# Designing a nanobody against an excisionase

The target is an excisionase from Pseudomonadota.

Target sequence: MESDLCTTREAAQRLGVSLRTVQLWVESGVLRAWKTAGGHRRIQVTSVDEILKQRRAALGGAQAPADAAPPFTLVVVEDDPDLLKLYRLQVSSWKLPLRLVTAINGFEGLVRIGETQPQLLISDLNMPGMDGFRMIRSLRASADYKDMEIVAVTALGQAEIADRGGLPEDVKVMTKPVPFSELERLVRAKLAA

Starting nanobody, numbered sequentially along the chain: EVQLVESGGGLVRAGGSLRLSCAASLRTFIFSIDAMGWFRQDPGKEREFVAAISLSSGKTSYPDSVKGRFTISKDNARNAVYLQMNNLKPEDTAVYYCAVVYGLRGRDLLAYYWGQGTQVTVSS

Backbone model:
Amino acid sequence: MESDLCTTREAAQRLGVSLRTVQLWVESGVLRAWKTAGGHRRIQVTSVDEILKQRRAALGGAQAPADAAPPFTLVVVEDDPDLLKLYRLQVSSWKLPLRLVTAINGFEGLVRIGETQPQLLISDLNMPGMDGFRMIRSLRASADYKDMEIVAVTALGQAEIADRGGLPEDVKVMTKPVPFSELERLVRAKLAA
Amino acid sequence: EVQLVESGGGLVRAGGSLRLSCAASLRTFIFSIDAMGWFRQDPGKEREFVAAISLSSGKTSYPDSVKGRFTISKDNARNAVYLQMNNLKPEDTAVYYCAVVYGLRGRDLLAYYWGQGTQVTVSS
């Protein structure tokens, strides 16, 4: 019975959020909580675990084999199937120890990023379904992805990007046609680090 | 918490049609649904993306393997999406999973959640 409950501080530690965030989530019903006779909150551990399970699924904690050292993982999100084929050919020609994963929109992209935990994301901005702006902003809002390199490769001009609200300042932008030699140099530098 | 209710799977002969449904509910007002879609998984294979729709813009996305045969649509009043699957082939046999991308209202933080899946079997 008591092992099914935790303190606000324990929930914050397990969830990786502030005490204020835990309180907001209790008030919202996202975390289930009760007051004790002394007026302290106790949080149902299963509600914490439900969030961690959902967060792990969303952020891709599910598929890393324990003793496999996966190589550098590159995710490419691009809705043009012919351009995705070109990405596959070019990346293969680099003959580098990396894993390439592809997605055709931001919805699939978020799922694949969560599953594979890439070191580099290359994404178009203007895509059907969930667009690249929404996906990239979501990733940068998460502390789990602050160290991931993000490169936007797009046909959109600078003014058009600004009209859409811009991108986080640490996101590199490259103009189509896709500059594969610049991308190769970036990947080689990341592998050498 | 997010709840997904899937329905509409079953057994159908090749050339036939099925319509899958998925309704999403959020337990709290601080979350909103951004997009919904479908993946499928054959035994022994990785999950394959099938369809997605943005709930705000209504824009859809499909891989070539289903384009022209499958149509995703939304019902914002019910927080639901439907996958109309026409001209089904034995290769479409799989467990079909609804997925939702949802986020904290007023912030860009997004997460996704899978349904439990529904079996679709296409006999030759």

All structures and effects described here come from computational predictions judged at the binding interface, and none has been measured.

## CDR3 and CDR2 at target S138 and N105

The first design, L110V in the nanobody's CDR3, is predicted to bind far more weakly than the start. The leucine lies against target M130, R134 and S138, and its backbone hydrogen-bonds to S138. With valine, no reliable pose emerges, perhaps because the shorter side chain cannot span that surface.

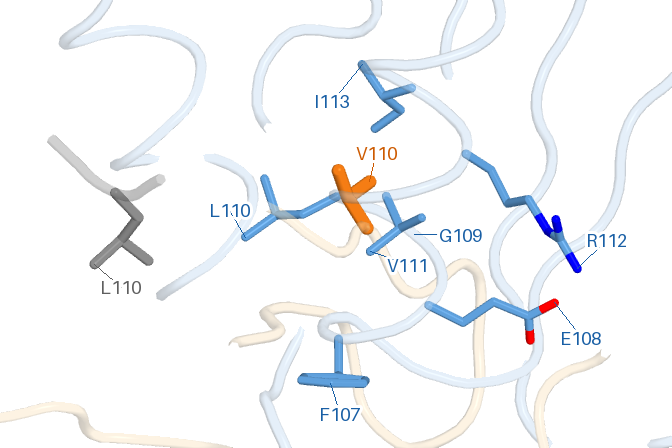
L110V laid onto the earlier pose near target F107, L110 and V111, with the old side chain gray, the new one orange and target residues blue. In every panel, a dashed line is a polar contact in that particular model; the description keeps to bonds found in a majority of the models.

At the same position, L110D is predicted to be very harmful. The model again cannot place the binder with confidence. Aspartate might seem a partner for target R134, but like valine it lacks leucine's hydrophobic reach.

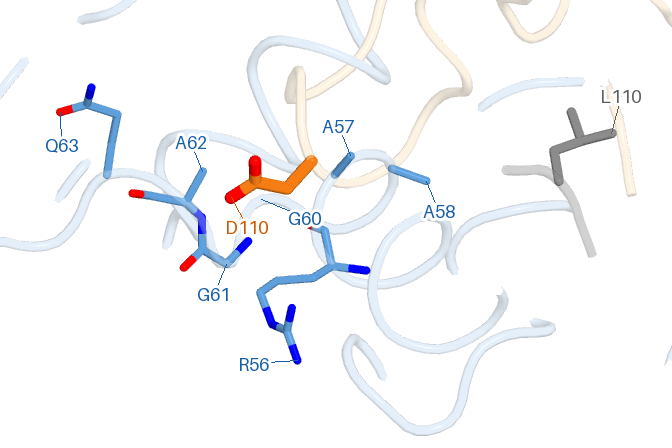
L110D laid onto the earlier pose, with target R56, A57, A58 and Q63 among the residues drawn.

S61D, in CDR2, is predicted to weaken binding greatly. The serine rests against target N105 and hydrogen-bonds to it, while the variant has no dependable pose. A larger, charged group may not fit this close polar contact, and the starting design remains the running best.

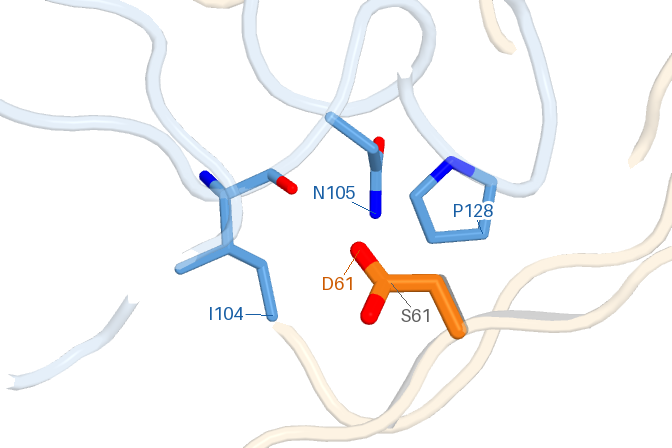
S61D laid onto the earlier pose beside target I104, N105 and P128.

## Around target F107 and G129

V101A, in CDR3, is predicted to strengthen binding and becomes the running best. Valine touches target F107, L110 and M130, whereas alanine keeps only F107. The pose shifts, bringing binder D34 against M130 and costing, among other contacts, the backbone hydrogen bond from binder D108 to target S138. The lost contacts do not explain a gain, though a smaller side chain may let the nanobody seat more comfortably.

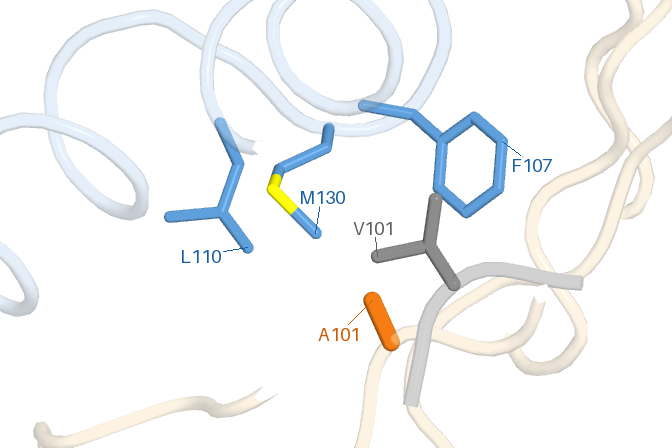
V101A with target F107, L110 and M130.

G37P, at the end of CDR1, is predicted to destabilize the complex severely. The glycine only grazes target F107, yet proline leaves no credible pose. Its ring restricts the backbone and removes an amide hydrogen, which could disturb the nanobody's own strand.

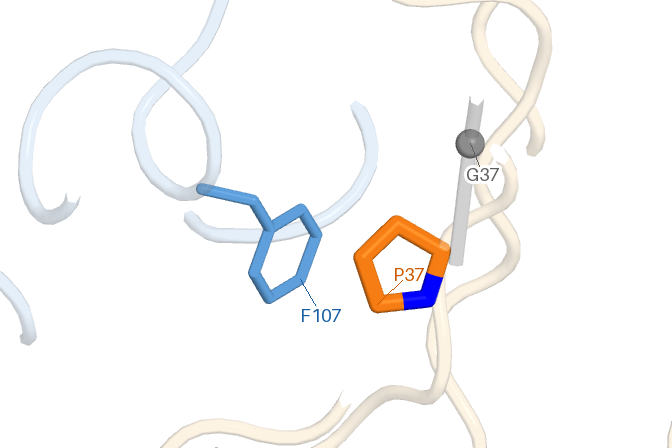
G37P beside target F107.

K59S, in CDR2, is predicted to boost binding and is carried forward. Where lysine merely brushes target G129, serine hydrogen-bonds to its backbone. The pose adjusts, parting binder D34 from target M130 and binder Y112 from target G114. A short hydroxyl side chain seems well suited to the exposed backbone of this target loop.

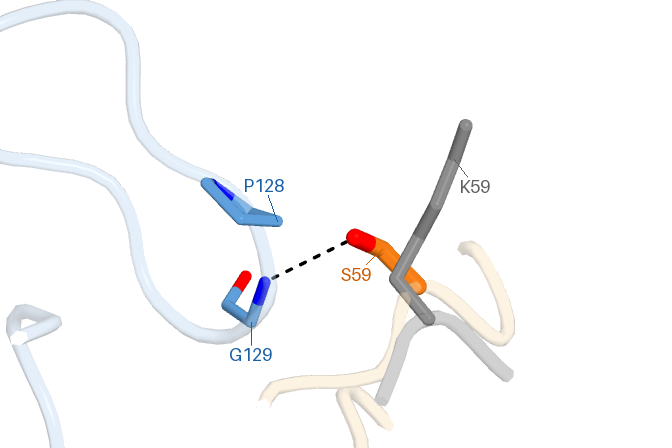
K59S with target P128 and G129.

## The charges near target R134

With D34Y in CDR1, the nanobody is predicted to bind more weakly than the running best. Aspartate forms a salt bridge with target R134. Tyrosine still leans on the arginine but cannot pair with its charge, and the backbone hydrogen bond from binder D108 to R134 also goes.

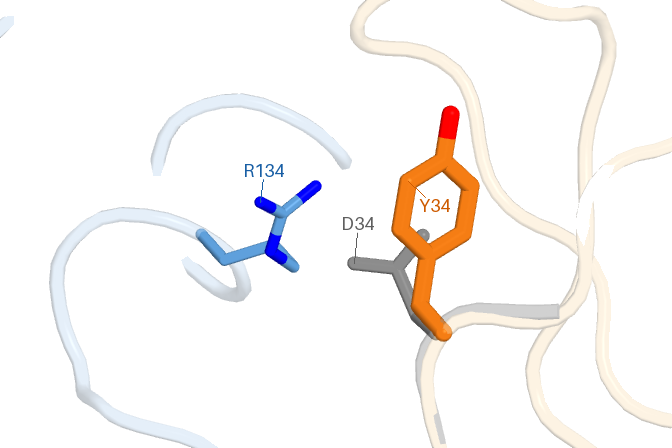
D34Y beside target R134, with the old binder laid onto the new pose.

D108K, in CDR3, is predicted to diminish binding. Lysine retains the backbone hydrogen bond to target R134 and the contact with R137, but gives up the salt bridge to R134. The pose moves, and binder L109 leaves target A141. A positive charge is probably unwelcome beside these arginines, so both binder aspartates stay.

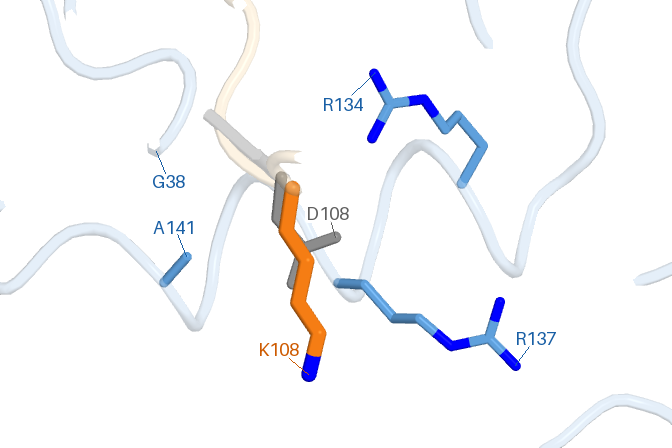
D108K with target R134, R137 and A141, the old binder laid onto the new pose.

## From target V111 across F107 to M130

Together, A35T in CDR1 and Y112P in CDR3 are predicted to stabilize the complex, and this design becomes the running best. The pose shifts, but the partners stay the same: binder residue 35 touches target F107, and residue 112 touches target V111. Threonine may fill more space beside the ring and proline may stiffen CDR3, but this design cannot separate their effects.

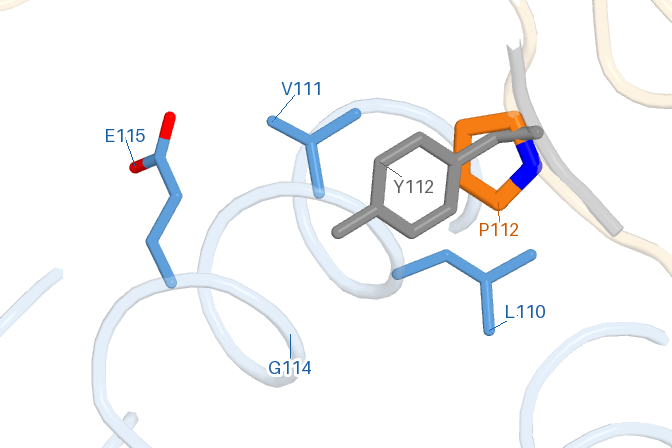
Y112P with target L110, V111, G114 and E115.

Combining D34F with S59G is predicted to weaken binding sharply. Phenylalanine touches target R134 without a salt bridge, and glycine has no hydroxyl to offer target G129. In the shifted pose, binder S61 leaves target P128 and binder D108 loses its backbone bond to R134. Each change removes a polar anchor, so either or both could be responsible.

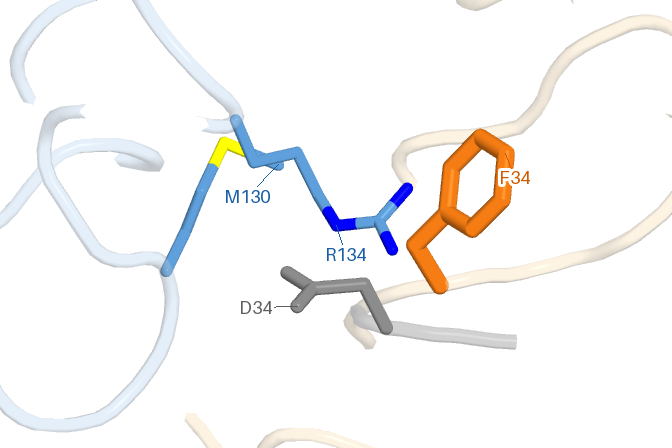
D34F with target M130 and R134.

V100R, in CDR3, is predicted to be strongly harmful. Both valine and arginine only skim target F107, but the nanobody moves. New contacts, including a backbone hydrogen bond from binder S32 to target R134, come at the cost of others, including binder A99 on F107 and the D108 backbone bond to R134. The longer side chain may disturb the base of the loop.

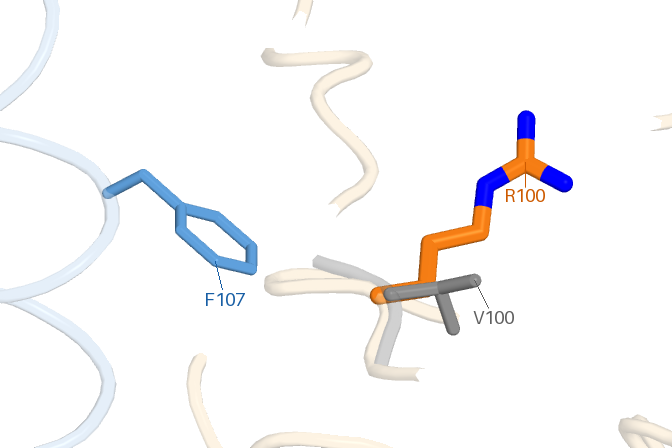
V100R near target F107, with the old binder laid onto the new pose.

The reversion T35A is predicted to bind much more weakly than the running best. Alanine still touches target F107, but the pose shifts, and binder D108 loses its backbone bond to target R134 while binder L110 loses contact with that arginine. This isolates the threonine as important when P112 is present, perhaps because it holds the nanobody at a favorable angle. T35 is kept.

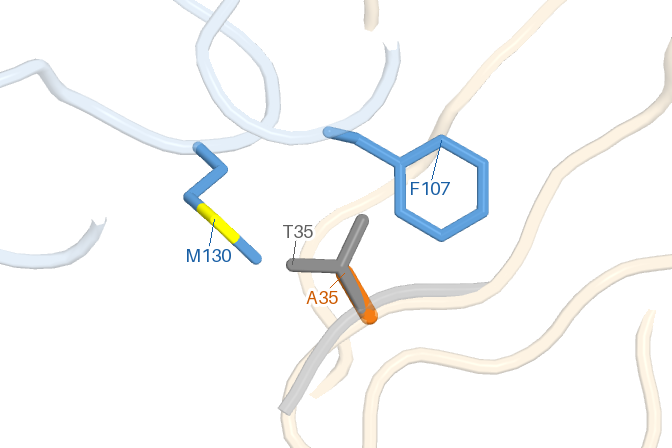
T35A with target F107 and M130, the old binder laid onto the new pose.

## The target's 128–130 loop and the 134–142 stretch

T60G, in CDR2, is predicted to be harmless, leaving the running best as it is. Either residue sits at the fringe of target P128 and G129. Binder S54 gains contact with G129 and binder S59 with P128, to no clear benefit. The threonine side chain appears to contribute little.

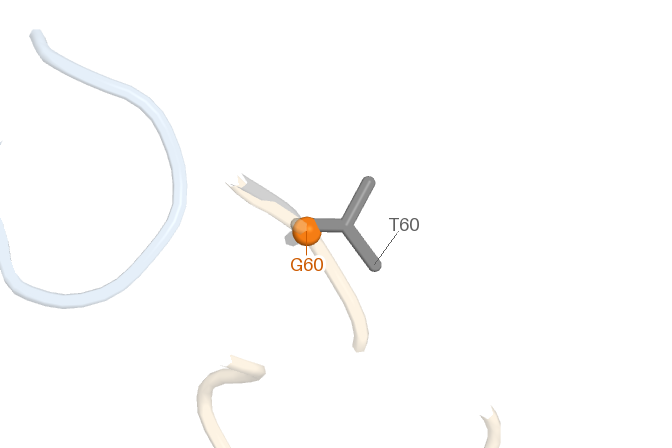
T60G, with the old binder laid onto the new pose and no target residue close enough to draw.

D34W paired with T60F is predicted to diminish binding greatly. Tryptophan reaches target M130 and R134 but forfeits the salt bridge, while phenylalanine stays as peripheral as threonine. The pose shifts, so binder D108 loses its hold on target R134 and R137, and binder L109 leaves target A141. The result fits the other aromatic changes at 34, although T60F may share the blame.

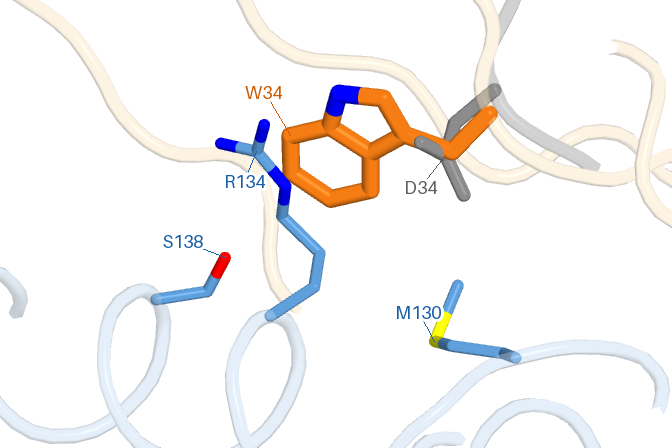
D34W with target M130, R134 and S138.

L109M, in CDR3, is predicted to leave binding about the same and is not carried forward. Methionine rests on target A141 and S142 just as leucine does, suggesting that either medium-sized hydrophobic side chain serves here.

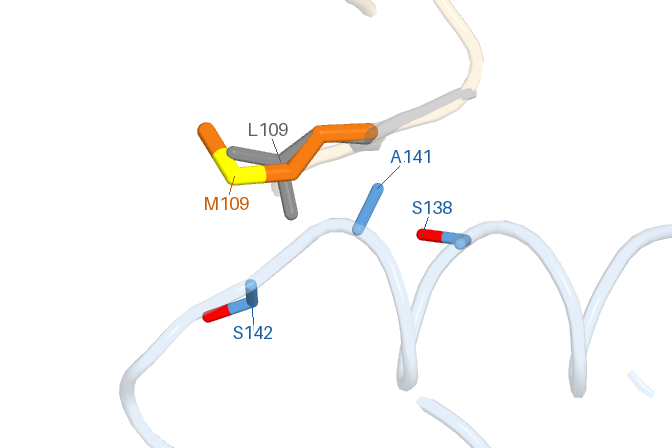
L109M with target S138, A141 and S142, the old binder laid onto the new pose.

## Target F107, G129 and R134

V100Y is predicted to destabilize the complex substantially. Tyrosine makes no more of target F107 than valine does. The nanobody shifts, pulling binder A99 off F107 and binder D108 away from target R134 and R137. As with arginine, the likely trouble is bulk at a position that supports CDR3.

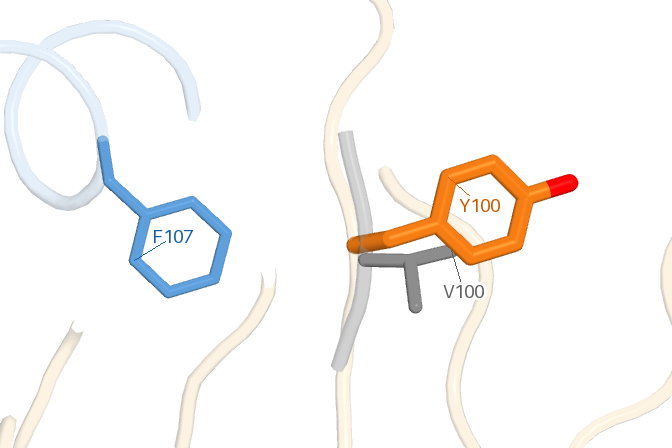
V100Y near target F107, with the old binder laid onto the new pose.

The design with S59T and D108L is predicted to bind more weakly. Threonine touches target P128 and G129 but does not make serine's hydrogen bond. Leucine trades the aspartate's contacts with target R134 and R137 for M130. As the pose shifts, binder R107 replaces L109 against target A141, binder F39 leaves target F107, and binder S61 leaves P128. Nonpolar contact seems a poor substitute for the hydrogen bonds, though neither change is tested alone.

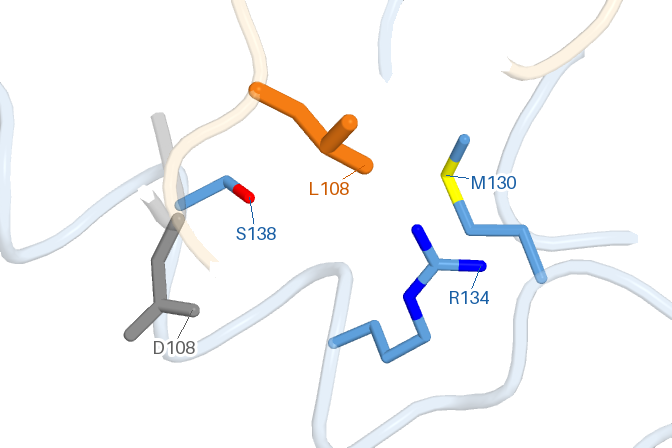
D108L with target M130, R134 and S138, the old binder laid onto the new pose.

## What this target wants from a binder

The best design overall carries A35T, K59S, V101A and Y112P. It has a confidently modelled interface and is predicted to bind far more tightly than the start.

Final sequence: EVQLVESGGGLVRAGGSLRLSCAASLRTFIFSIDTMGWFRQDPGKEREFVAAISLSSGSTSYPDSVKGRFTISKDNARNAVYLQMNNLKPEDTAVYYCAVAYGLRGRDLLAPYWGQGTQVTVSS

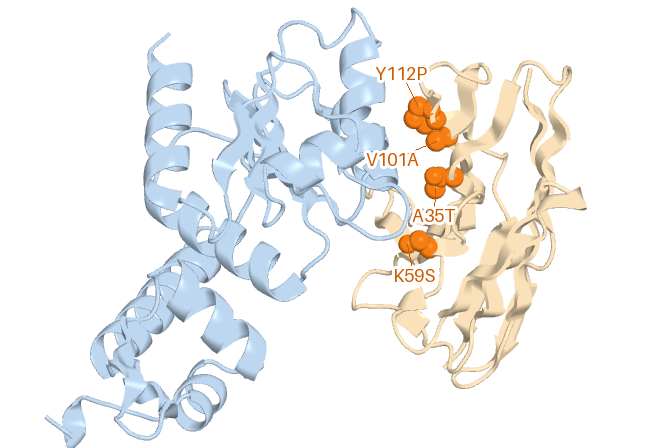
The final complex, with the target pale blue, the binder pale orange and the side chains that differ from the start as orange spheres.

The predictions favor a snug, largely hydrophobic cover over target F107 and V111. Binder T35, A99 and A101 surround F107 with small side chains, while P112 and W114 meet V111, and F39 spans both. Framework F49 and P63 cover target I104, and R47 makes a backbone hydrogen bond with target R112. The framework contacts go untested, and P112 is never shown to help by itself.

Around this core, the predictions favor serines at binder 59 and 61 for hydrogen bonds to target G129 and N105. They also favor aspartates at 34 and 108 beside target R134, with D34 supplying the final salt bridge. Leucine is preferred at binder 110, where it reaches target L110, M130, R134 and S138. Binder 109 accepts leucine or methionine, and 60 accepts threonine or glycine.

The changes predicted to be harmful include aromatics at binder 34, alanine at 35 alongside P112, proline at 37, aspartate at 61, bulky residues at 100, lysine at 108, and valine or aspartate at 110. Many of the weaker designs lose the D108 backbone bond to target R134 through a change elsewhere, so the predictions favor side chains that leave the seating of CDR3 undisturbed.